Designing an antibody Fv against a Paenibacillus DUF2573 domain-containing protein

Target sequence: MTDNLSASFDALLEKYADLLTGHTDTATVEKVKMWALYNHMHKTMPNLTRHWNNANPEGKAAVRALFEEIKQMNEAHRANEGDEQ

Starting Fv, numbered sequentially along each chain: VH: EVQLQESGPSLVKPSQTLSLTCSVTGDSITRNYWSWIRKFPGNKLEYMGYIDEDGDTLYHPSLKSRISITRDTSKNQHYLQLSSVTTEDTATYYCANGPLNYWGEGTLVTVSA VL: DIVLTQSPATLSVTPGDSVSLSCRASQSVDIALHWYQQKSHESPRLLIKYAKYSMSGIPSRFSGSGSGTDFTLSINSVETEDFGMYFCQQSRSAIPTFGGGTKLEIK

A model of the two together, with the target as the first chain:
């Protein structure tokens, strides 16, 4: 059932975002999905993402901002875990 | 850790090109993106643009026709050029890392006849 | 362009006072709002990133709050070394923008 897979996968993505960033709001989950998918596309098909970047400098900048934001949320989340011992 | 230092002329005549150098220590300029910012008299800050790890640039739309950011990876330096300057380009110019958490000391550039 | 409006333009206080500095964005920047201090003849210093996360070495009397369009930098018990300019900066757009600043000065 595609609906059952979709619901269970959405739950997996929320847990992934929670463990990565400490947040499960819809906006953060969408950021994490885009970040992960872009990273996978660039790793497996780098000529595609490079071509897209060359044709789309504002999009390249937006992806960079996304990556920096995810990095900050992850670093802050890990620091809080250390403090909560 | 990361240290940045601006250098270049402090006085530029109208219609000339302003040219500044940012020297970076403590990181390779090919591992990050690097920004130029200026502060006008009256404390207004303006983000001018950046050069990224791939050597690609993004510029403030109001500067796009006059600005060039380039780099020399062998010297670990990046450069700002701003052509056709006027007295309105008088400002303190800073280089910084991309996320803007490490800034250079800044250099005042005065544009006057 | 995302316009950041800081208020008040000037705060005159005595050491020991507690103050709040406001930054309002013309559209949501989510949590991508950062606070800088700039003292005379110095470069900007990042105090708070992403609305509320203090940089290493920043005194605990500085704290940030807010999300979306309304953000606050709070300073509990202002010290003499805290006087200077304070700027907010957003990183939601590809080209960041800065607020006009708040000057914190001795009364």
């Amino acid at each position: 059932m595609t609906d059952n897979l979709s619901a269970s996968f959405d739950a997996l993505l929320e847990k992934y975002a929670d463990l990565l960033t400490g947040h499960t709001d819809t906006a953060t989950v969408e950021k994490v999905k885009m970040w992960a998918l872009y990273n996978h596309m660039h790793k497996t098909m780098p000529n595609l993402t490079r071509h897209w970047n060359n044709a789309n400098p504002e999009g390249k900048a937006a992806v960079r901002a996304l990556f920096e934001e995810i990095k900050q949320m992850n670093e802050a989340h890990r620091a809080n875990e250390g403090d909560e011992q | 850790e990361v240290q940045l230092q601006e250098s270049g002329p402090s006085l530029v005549k109208p219609s000339q090109t302003l040219s500044l150098t940012c020297s970076v220590t403590g990181d390779s300029i090919t591992r990050n993106y690097w920004s130029w910012i200026r502060k006008f008299p009256g404390n207004k800050l303006e983000y001018m643009g950046y050069i990224d790890e791939d050597g690609d640039t993004l510029y403030h739309p109001s500067l796009k026709s006059r600005i060039s950011i380039t780099r020399d990876t062998s010297k670990n330096q990046h450069y700002l050029q701003l052509s056709s300057v006027t007295t309105e380009d008088t400002a303190t110019y800073y280089c910084a890392n991309g996320p803007l958490n490490y800034w250079g000391e800044g250099t005042l550039v005065t544009v006057s006849a | 362009d995302i316009v950041l409006t800081q208020s008040p333009a000037t705060l005159s206080v005595t050491p020991g006072d507690s103050v709040s500095l406001s930054c309002r964005a013309s559209q949501s920047v989510d949590i991508a709002l950062h606070w800088y201090q700039q003292k005379s003849h110095e470069s900007p210093r990042l105090l708070i990133k992403y609305a509320k996360y203090s940089m290493s070495g920043i005194p605990s009397r500085f704290s940030g709050s807010g999300s979306g369009t309304d953000f606050t930098l709070s300073i509990n018990s202002v010290e003499t070394e805290d006087f200077g300019m304070y700027f907010c900066q957003q990183s939601r757009s590809a080209i960041p923008t800065f607020g006009g600043g708040t000057k914190l000065e001795i009364k």

All structures and binding effects described here are computed, not measured.

Design 1. The edit is VL Y50L, in CDR-L2, where the tyrosine lies against target E69 and Q72. The predicted effect is affinity-enhancing, and this design becomes the incumbent. Leucine keeps the same partners, so a compact aliphatic group probably fits their side-chain methylenes better than a ring does.

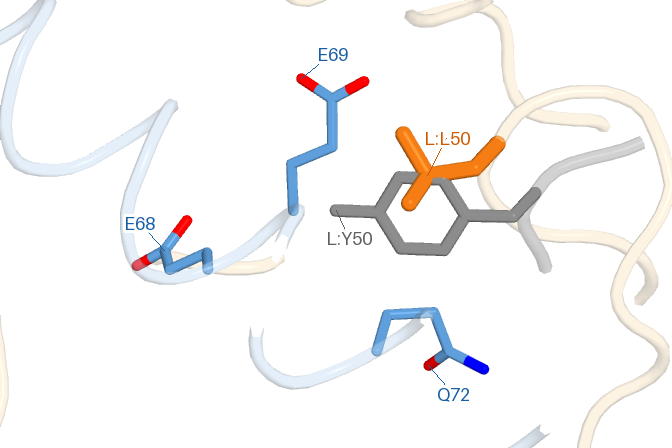
VL Y50L beside target E68, E69 and Q72, with the old side chain gray, the new one orange and target residues blue. The close-ups each come from a single predicted structure, whose polar contacts are dashed; the text goes by what most predictions agree on, which may be fewer bonds.

Design 2. VH Y50D replaces a CDR-H2 tyrosine that only grazes target A61 and R64. Predicted binding goes up, and the edit is kept. The aspartate forms a salt bridge with target R64, a likely source of the gain, and the pose shifts. VH D52 and E53 lose their bridges to that arginine, VH D52 settles against target K60, and VH D54 switches from target K60 to R50.

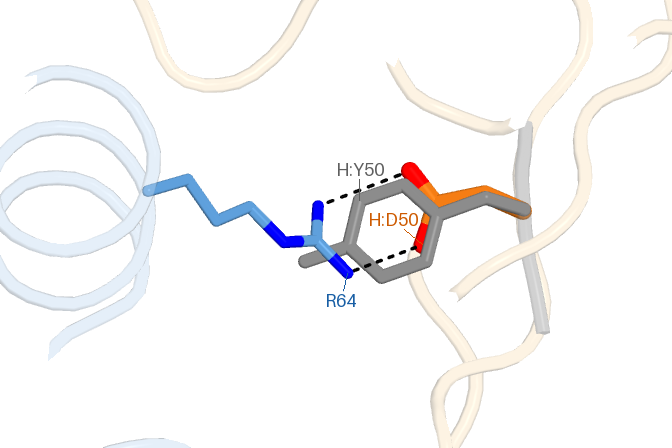
VH Y50D with target R64, the old binder laid onto the new pose.

Design 3. In VH Y33Q + VH D56Y, the CDR-H1 tyrosine rests on target R64 and the CDR-H2 aspartate pairs with target R50. The edits greatly weaken predicted binding and are discarded. No reliable pose emerges. Losing either the aromatic packing or the charge pair could be responsible.

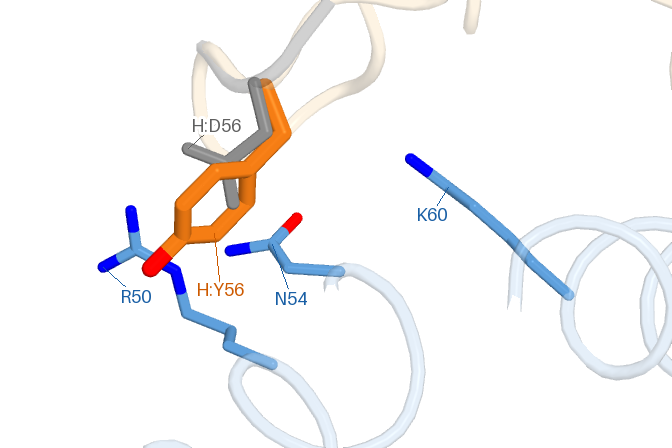
VH D56Y with target R50, N54 and K60, the variant laid onto the earlier pose.

Design 4. VL K49N changes a framework lysine that packs and forms a salt bridge with target E68. In the prediction, this binder performs like the incumbent, which stays. Asparagine hardly reaches target E68 and Q72, while VH D54 trades its bridge to target R50 for a hydrogen bond to target H42. The lysine's charge pair appears dispensable.

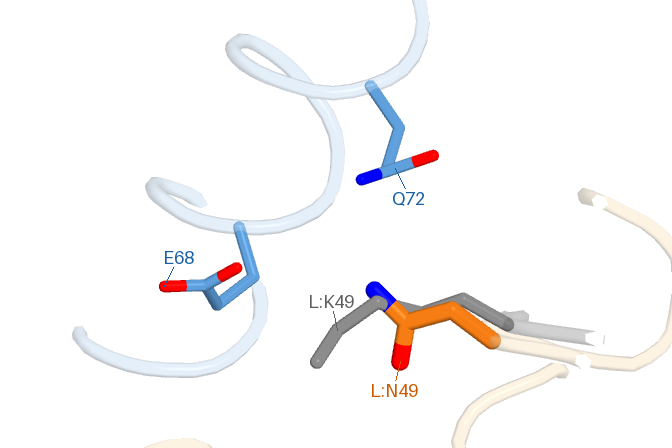
VL K49N with target E68 and Q72.

Design 5. VH D54Q alters a CDR-H2 aspartate that both lies against target R50 and pairs with its charge. The edit is predicted to be affinity-neutral and is not kept. Glutamine preserves the packing without the salt bridge, suggesting that charge matters little here, perhaps because VH D56 also engages this arginine.

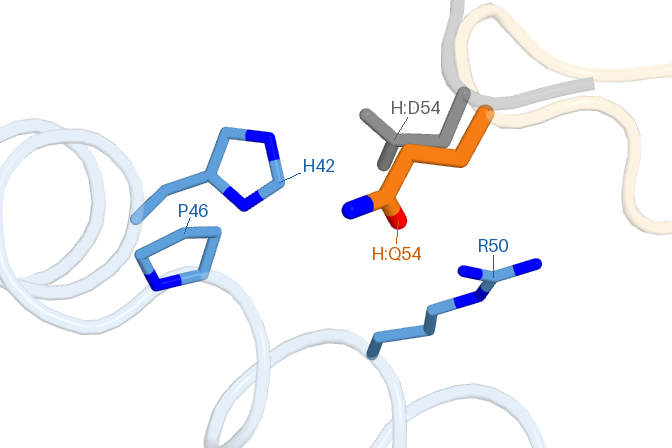
VH D54Q with target H42, P46 and R50.

Design 6. VL L50H replaces the leucine resting on target E69 and Q72. Predicted binding goes down, so leucine stays. Histidine contacts target E68 and E69 but leaves Q72. Like the original tyrosine, it may be too flat and polar to fit as well as leucine.

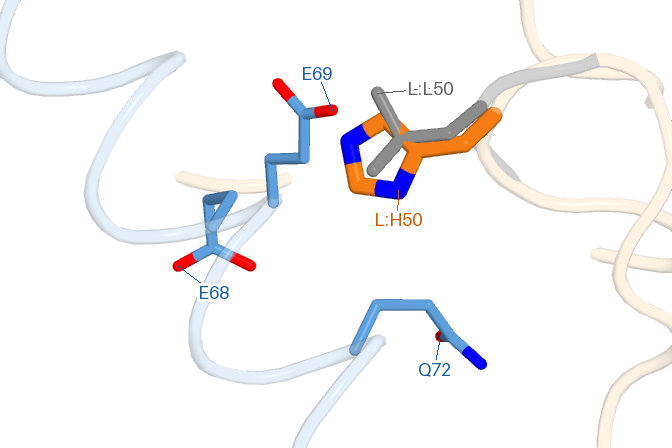
VL L50H with target E68, E69 and Q72.

Design 7. VH D54W + VL L50N changes the aspartate paired with target R50 and the leucine on target E69 and Q72. The pair sharply weakens predicted binding and is dropped. The pose shifts, with tryptophan against target H42 and F67 and asparagine making no lasting contact. VH D27 gains a salt bridge to target K71, but VH D52 leaves target K60 and VL I31 leaves target E69. Either the added bulk or the missing leucine could unseat the binder.

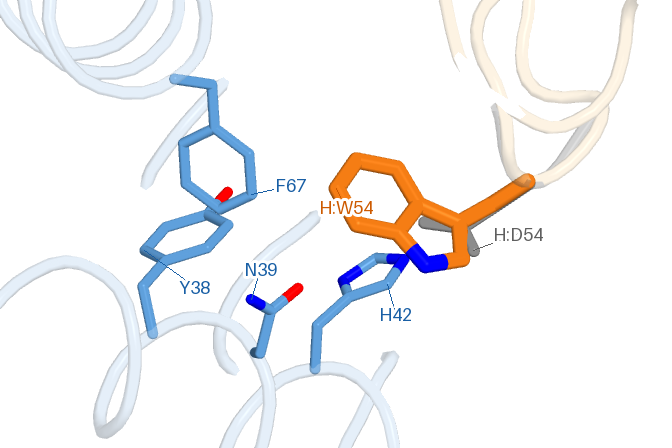
VH D54W with target Y38, N39, H42 and F67, the old binder laid onto the new pose.

Design 8. In VH L58I + VL A32S, the CDR-H2 leucine sits on target P57, and the CDR-L1 alanine has no consistent partner. This binder is predicted to outperform the incumbent, and both edits carry forward. Isoleucine packs against target K60, and serine brushes target A65. Better nonpolar contact with the lysine's stem is plausible, but neither edit is tested alone.

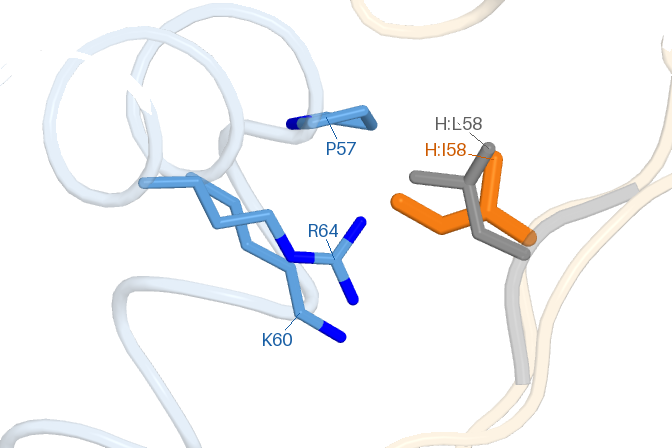
VH L58I with target P57, K60 and R64.

Design 9. VH D50Y + VL S91T replaces the aspartate bridged to target R64 and a CDR-L3 serine just touching target A61. The prediction is strongly affinity-reducing, and the incumbent stands. Tyrosine lies against target K60, while threonine finds no stable partner. VH E53 regains target R64, but VH D56, I58 and P99 lose target R50, K60 and E68, respectively. Design 2 makes the reversion to tyrosine the likelier cause, although threonine may contribute.

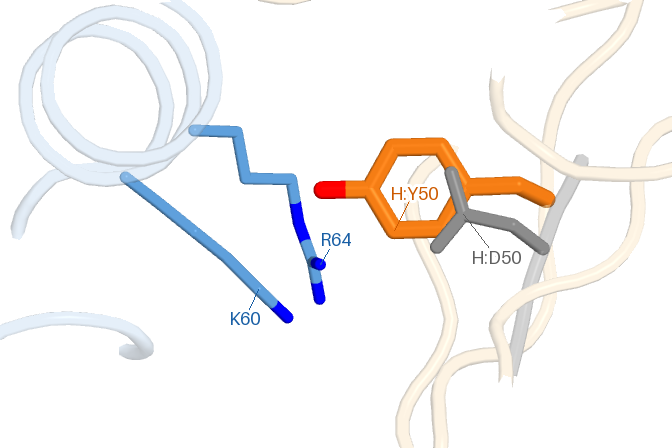
VH D50Y with target K60 and R64.

Design 10. VH N101R + VL R92G changes a CDR-H3 asparagine without lasting target contact and a CDR-L3 arginine that skims target E58 and A61. Predicted binding stays put, and the pair is not adopted. VH R101 also finds no partner, and VL G92 only grazes target E58. Elsewhere, VL K49 hydrogen-bonds to target Q72, VL D30 nears the like-charged target E69, and VL Y53 leaves target A76. Both edited sites seem peripheral.

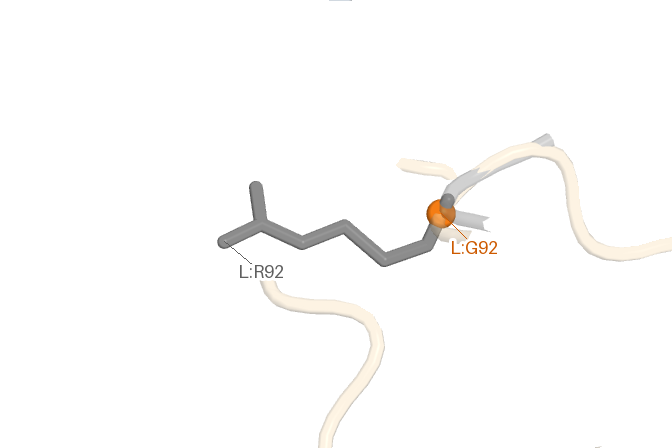
VL R92G, with no target residue near enough to draw.

Design 11. VL R92K + VL S93R alters neighboring CDR-L3 residues, both in faint contact with target E58 and A61. The edits leave predicted binding about unchanged and are set aside. The new contacts are equally faint, and VL Y53 loses target A76. The added positive charge forms no salt bridge with target E58, which may be why it brings no benefit.

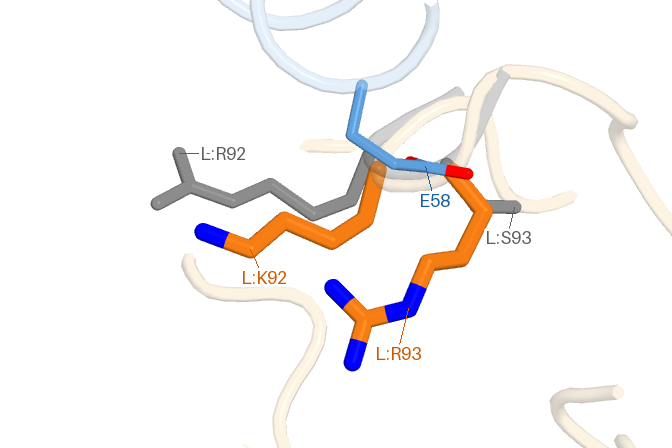
VL R92K + VL S93R with target E58.

Design 12. VH Y33D + VL A94E replaces the tyrosine on target R64 and a CDR-L3 alanine that nestles against target P57 and E58, hydrogen-bonding to the latter through the backbone. This binder falls far below the incumbent in the prediction and is discarded. Its pose is uncertain. Aspartate gives up the aromatic surface, while glutamate may crowd the site and repel target E58.

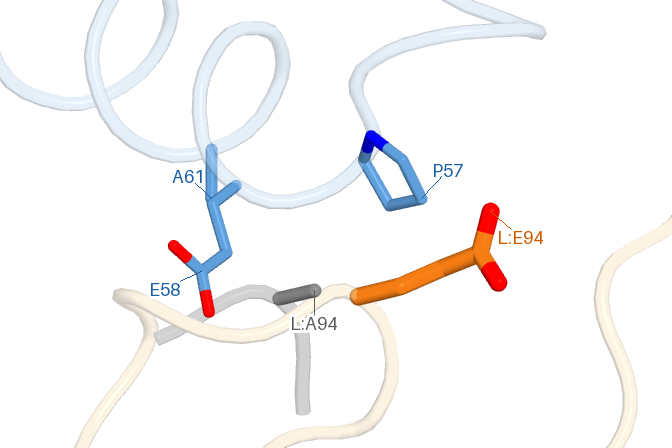
VL A94E with target P57, E58 and A61.

Design 13. VH P99R + VL A94E changes the CDR-H3 proline packed against target E68 and the same alanine beside target P57 and E58. The predicted effect is strongly affinity-reducing, so neither edit is kept. Again, the binder has no dependable pose. VL A94E is the common suspect in this design and the previous one, but each time its companion edit also replaces an interface residue.

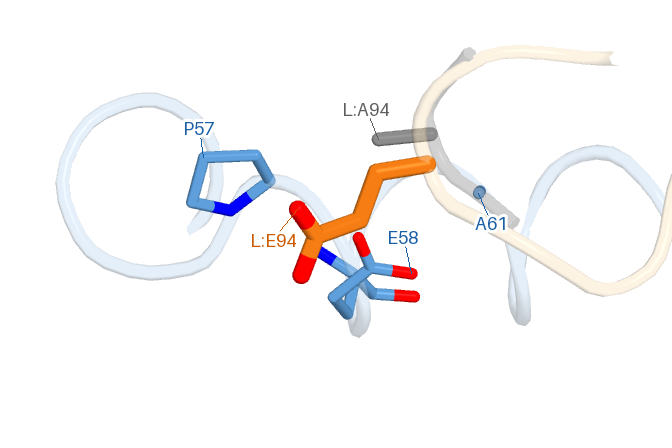
VL A94E with target P57, E58 and A61, the variant laid onto the earlier pose.

Design 14. VL R92G + VL P96Y alters the CDR-L3 arginine skimming target E58 and A61 and a proline with no persistent contact. Predicted binding goes up, and this becomes the incumbent. Glycine grazes target E58, and tyrosine lightly touches target R64. Since VL R92G was part of a neutral pair in design 10, the tyrosine may matter more, but such faint contacts do not explain the gain.

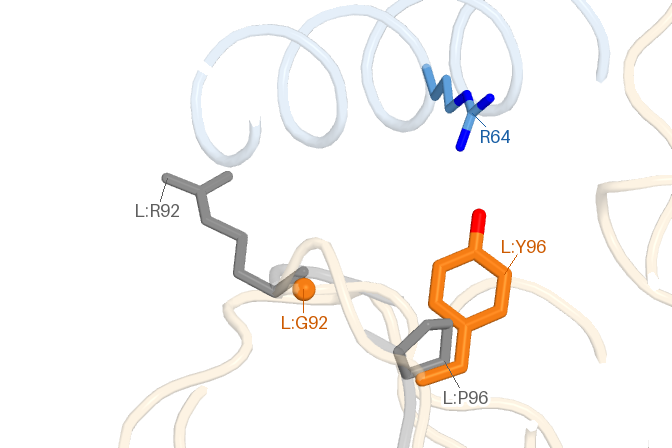
VL R92G + VL P96Y with target R64.

Design 15. VL K52T replaces a CDR-L2 lysine that has no steady partner on the target. It leaves predicted binding essentially unchanged and is not adopted. Threonine is similarly unengaged, so the position probably lies outside the interface.

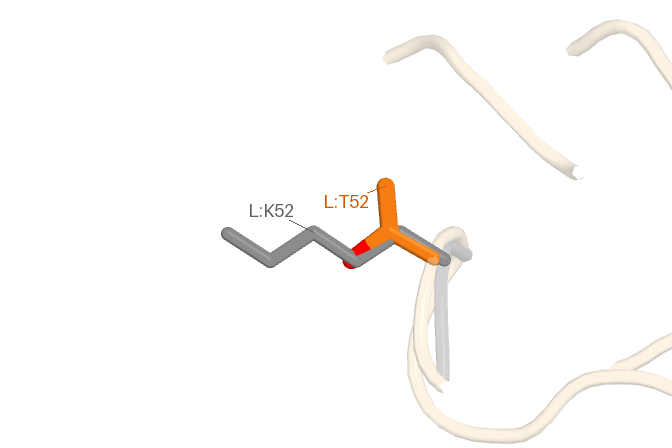
VL K52T, with no target residue close enough to show.

Design 16. VH N32D changes a CDR-H1 asparagine that makes no sustained target contact. The binder is predicted to perform like the incumbent, which is retained. Aspartate finds no partner either, and its charge presumably has little to act on.

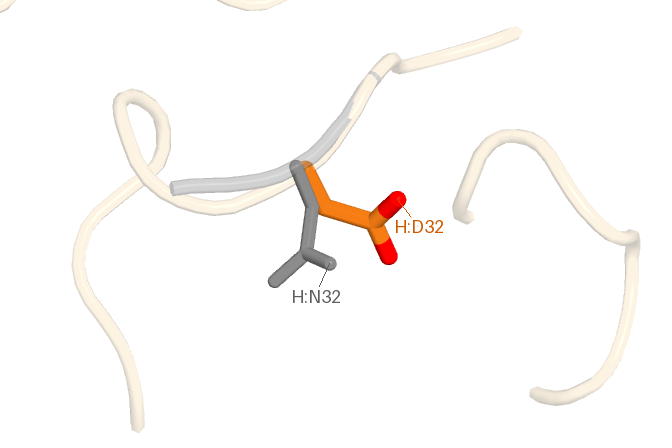
VH N32D, with no target residue within drawing range.

The best overall is design 14, which carries VH Y50D + VH L58I + VL A32S + VL Y50L + VL R92G + VL P96Y. It is predicted to bind far better than the starting Fv, with a confidently modelled interface.

Final sequence: VH: EVQLQESGPSLVKPSQTLSLTCSVTGDSITRNYWSWIRKFPGNKLEYMGDIDEDGDTIYHPSLKSRISITRDTSKNQHYLQLSSVTTEDTATYYCANGPLNYWGEGTLVTVSA VL: DIVLTQSPATLSVTPGDSVSLSCRASQSVDISLHWYQQKSHESPRLLIKLAKYSMSGIPSRFSGSGSGTDFTLSINSVETEDFGMYFCQQSGSAIYTFGGGTKLEIK

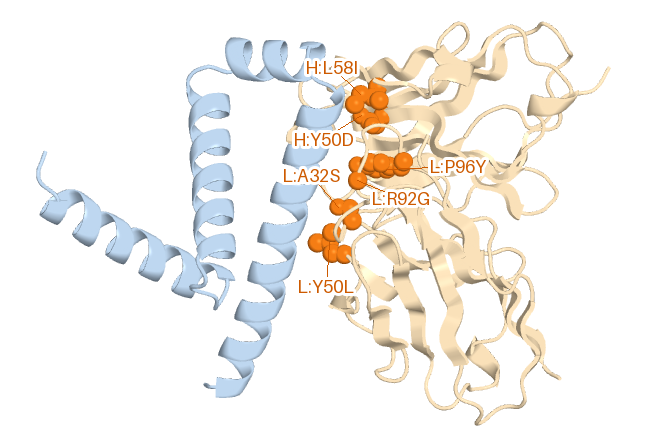
The final complex, with the target pale blue, the binder pale orange and the side chains that differ from the start as orange spheres.

On this helical target, the predictions favor acidic CDR-H2 residues facing the basic patch: VH D50 with target R64, VH D52 with target K60, and VH D56 with target R50 and N54. Packing accompanies these charge pairs, with aromatic VH Y33 on target R64 and aliphatic VH I58 on target K60. VH position 54 accepts glutamine as readily as aspartate.

At the target's acidic residues, the predictions favor mostly nonpolar contact. VL L50 covers target E69 and Q72, flanked by VL I31 on target E69, VL Y53 on target Q72 and A76, and VH P99 on target E68. Small VL S93 and A94 supply hydrogen bonds to target E58, the alanine through the backbone.

The predictions argue against tyrosine at VH 50 and tyrosine or histidine at VL 50. On the weaker evidence of paired edits, they also discourage glutamate at VL 94, asparagine at VL 50, tryptophan at VH 54, and replacing VH Y33, D56 or P99. Changing charge where a side chain finds no partner brings no predicted benefit.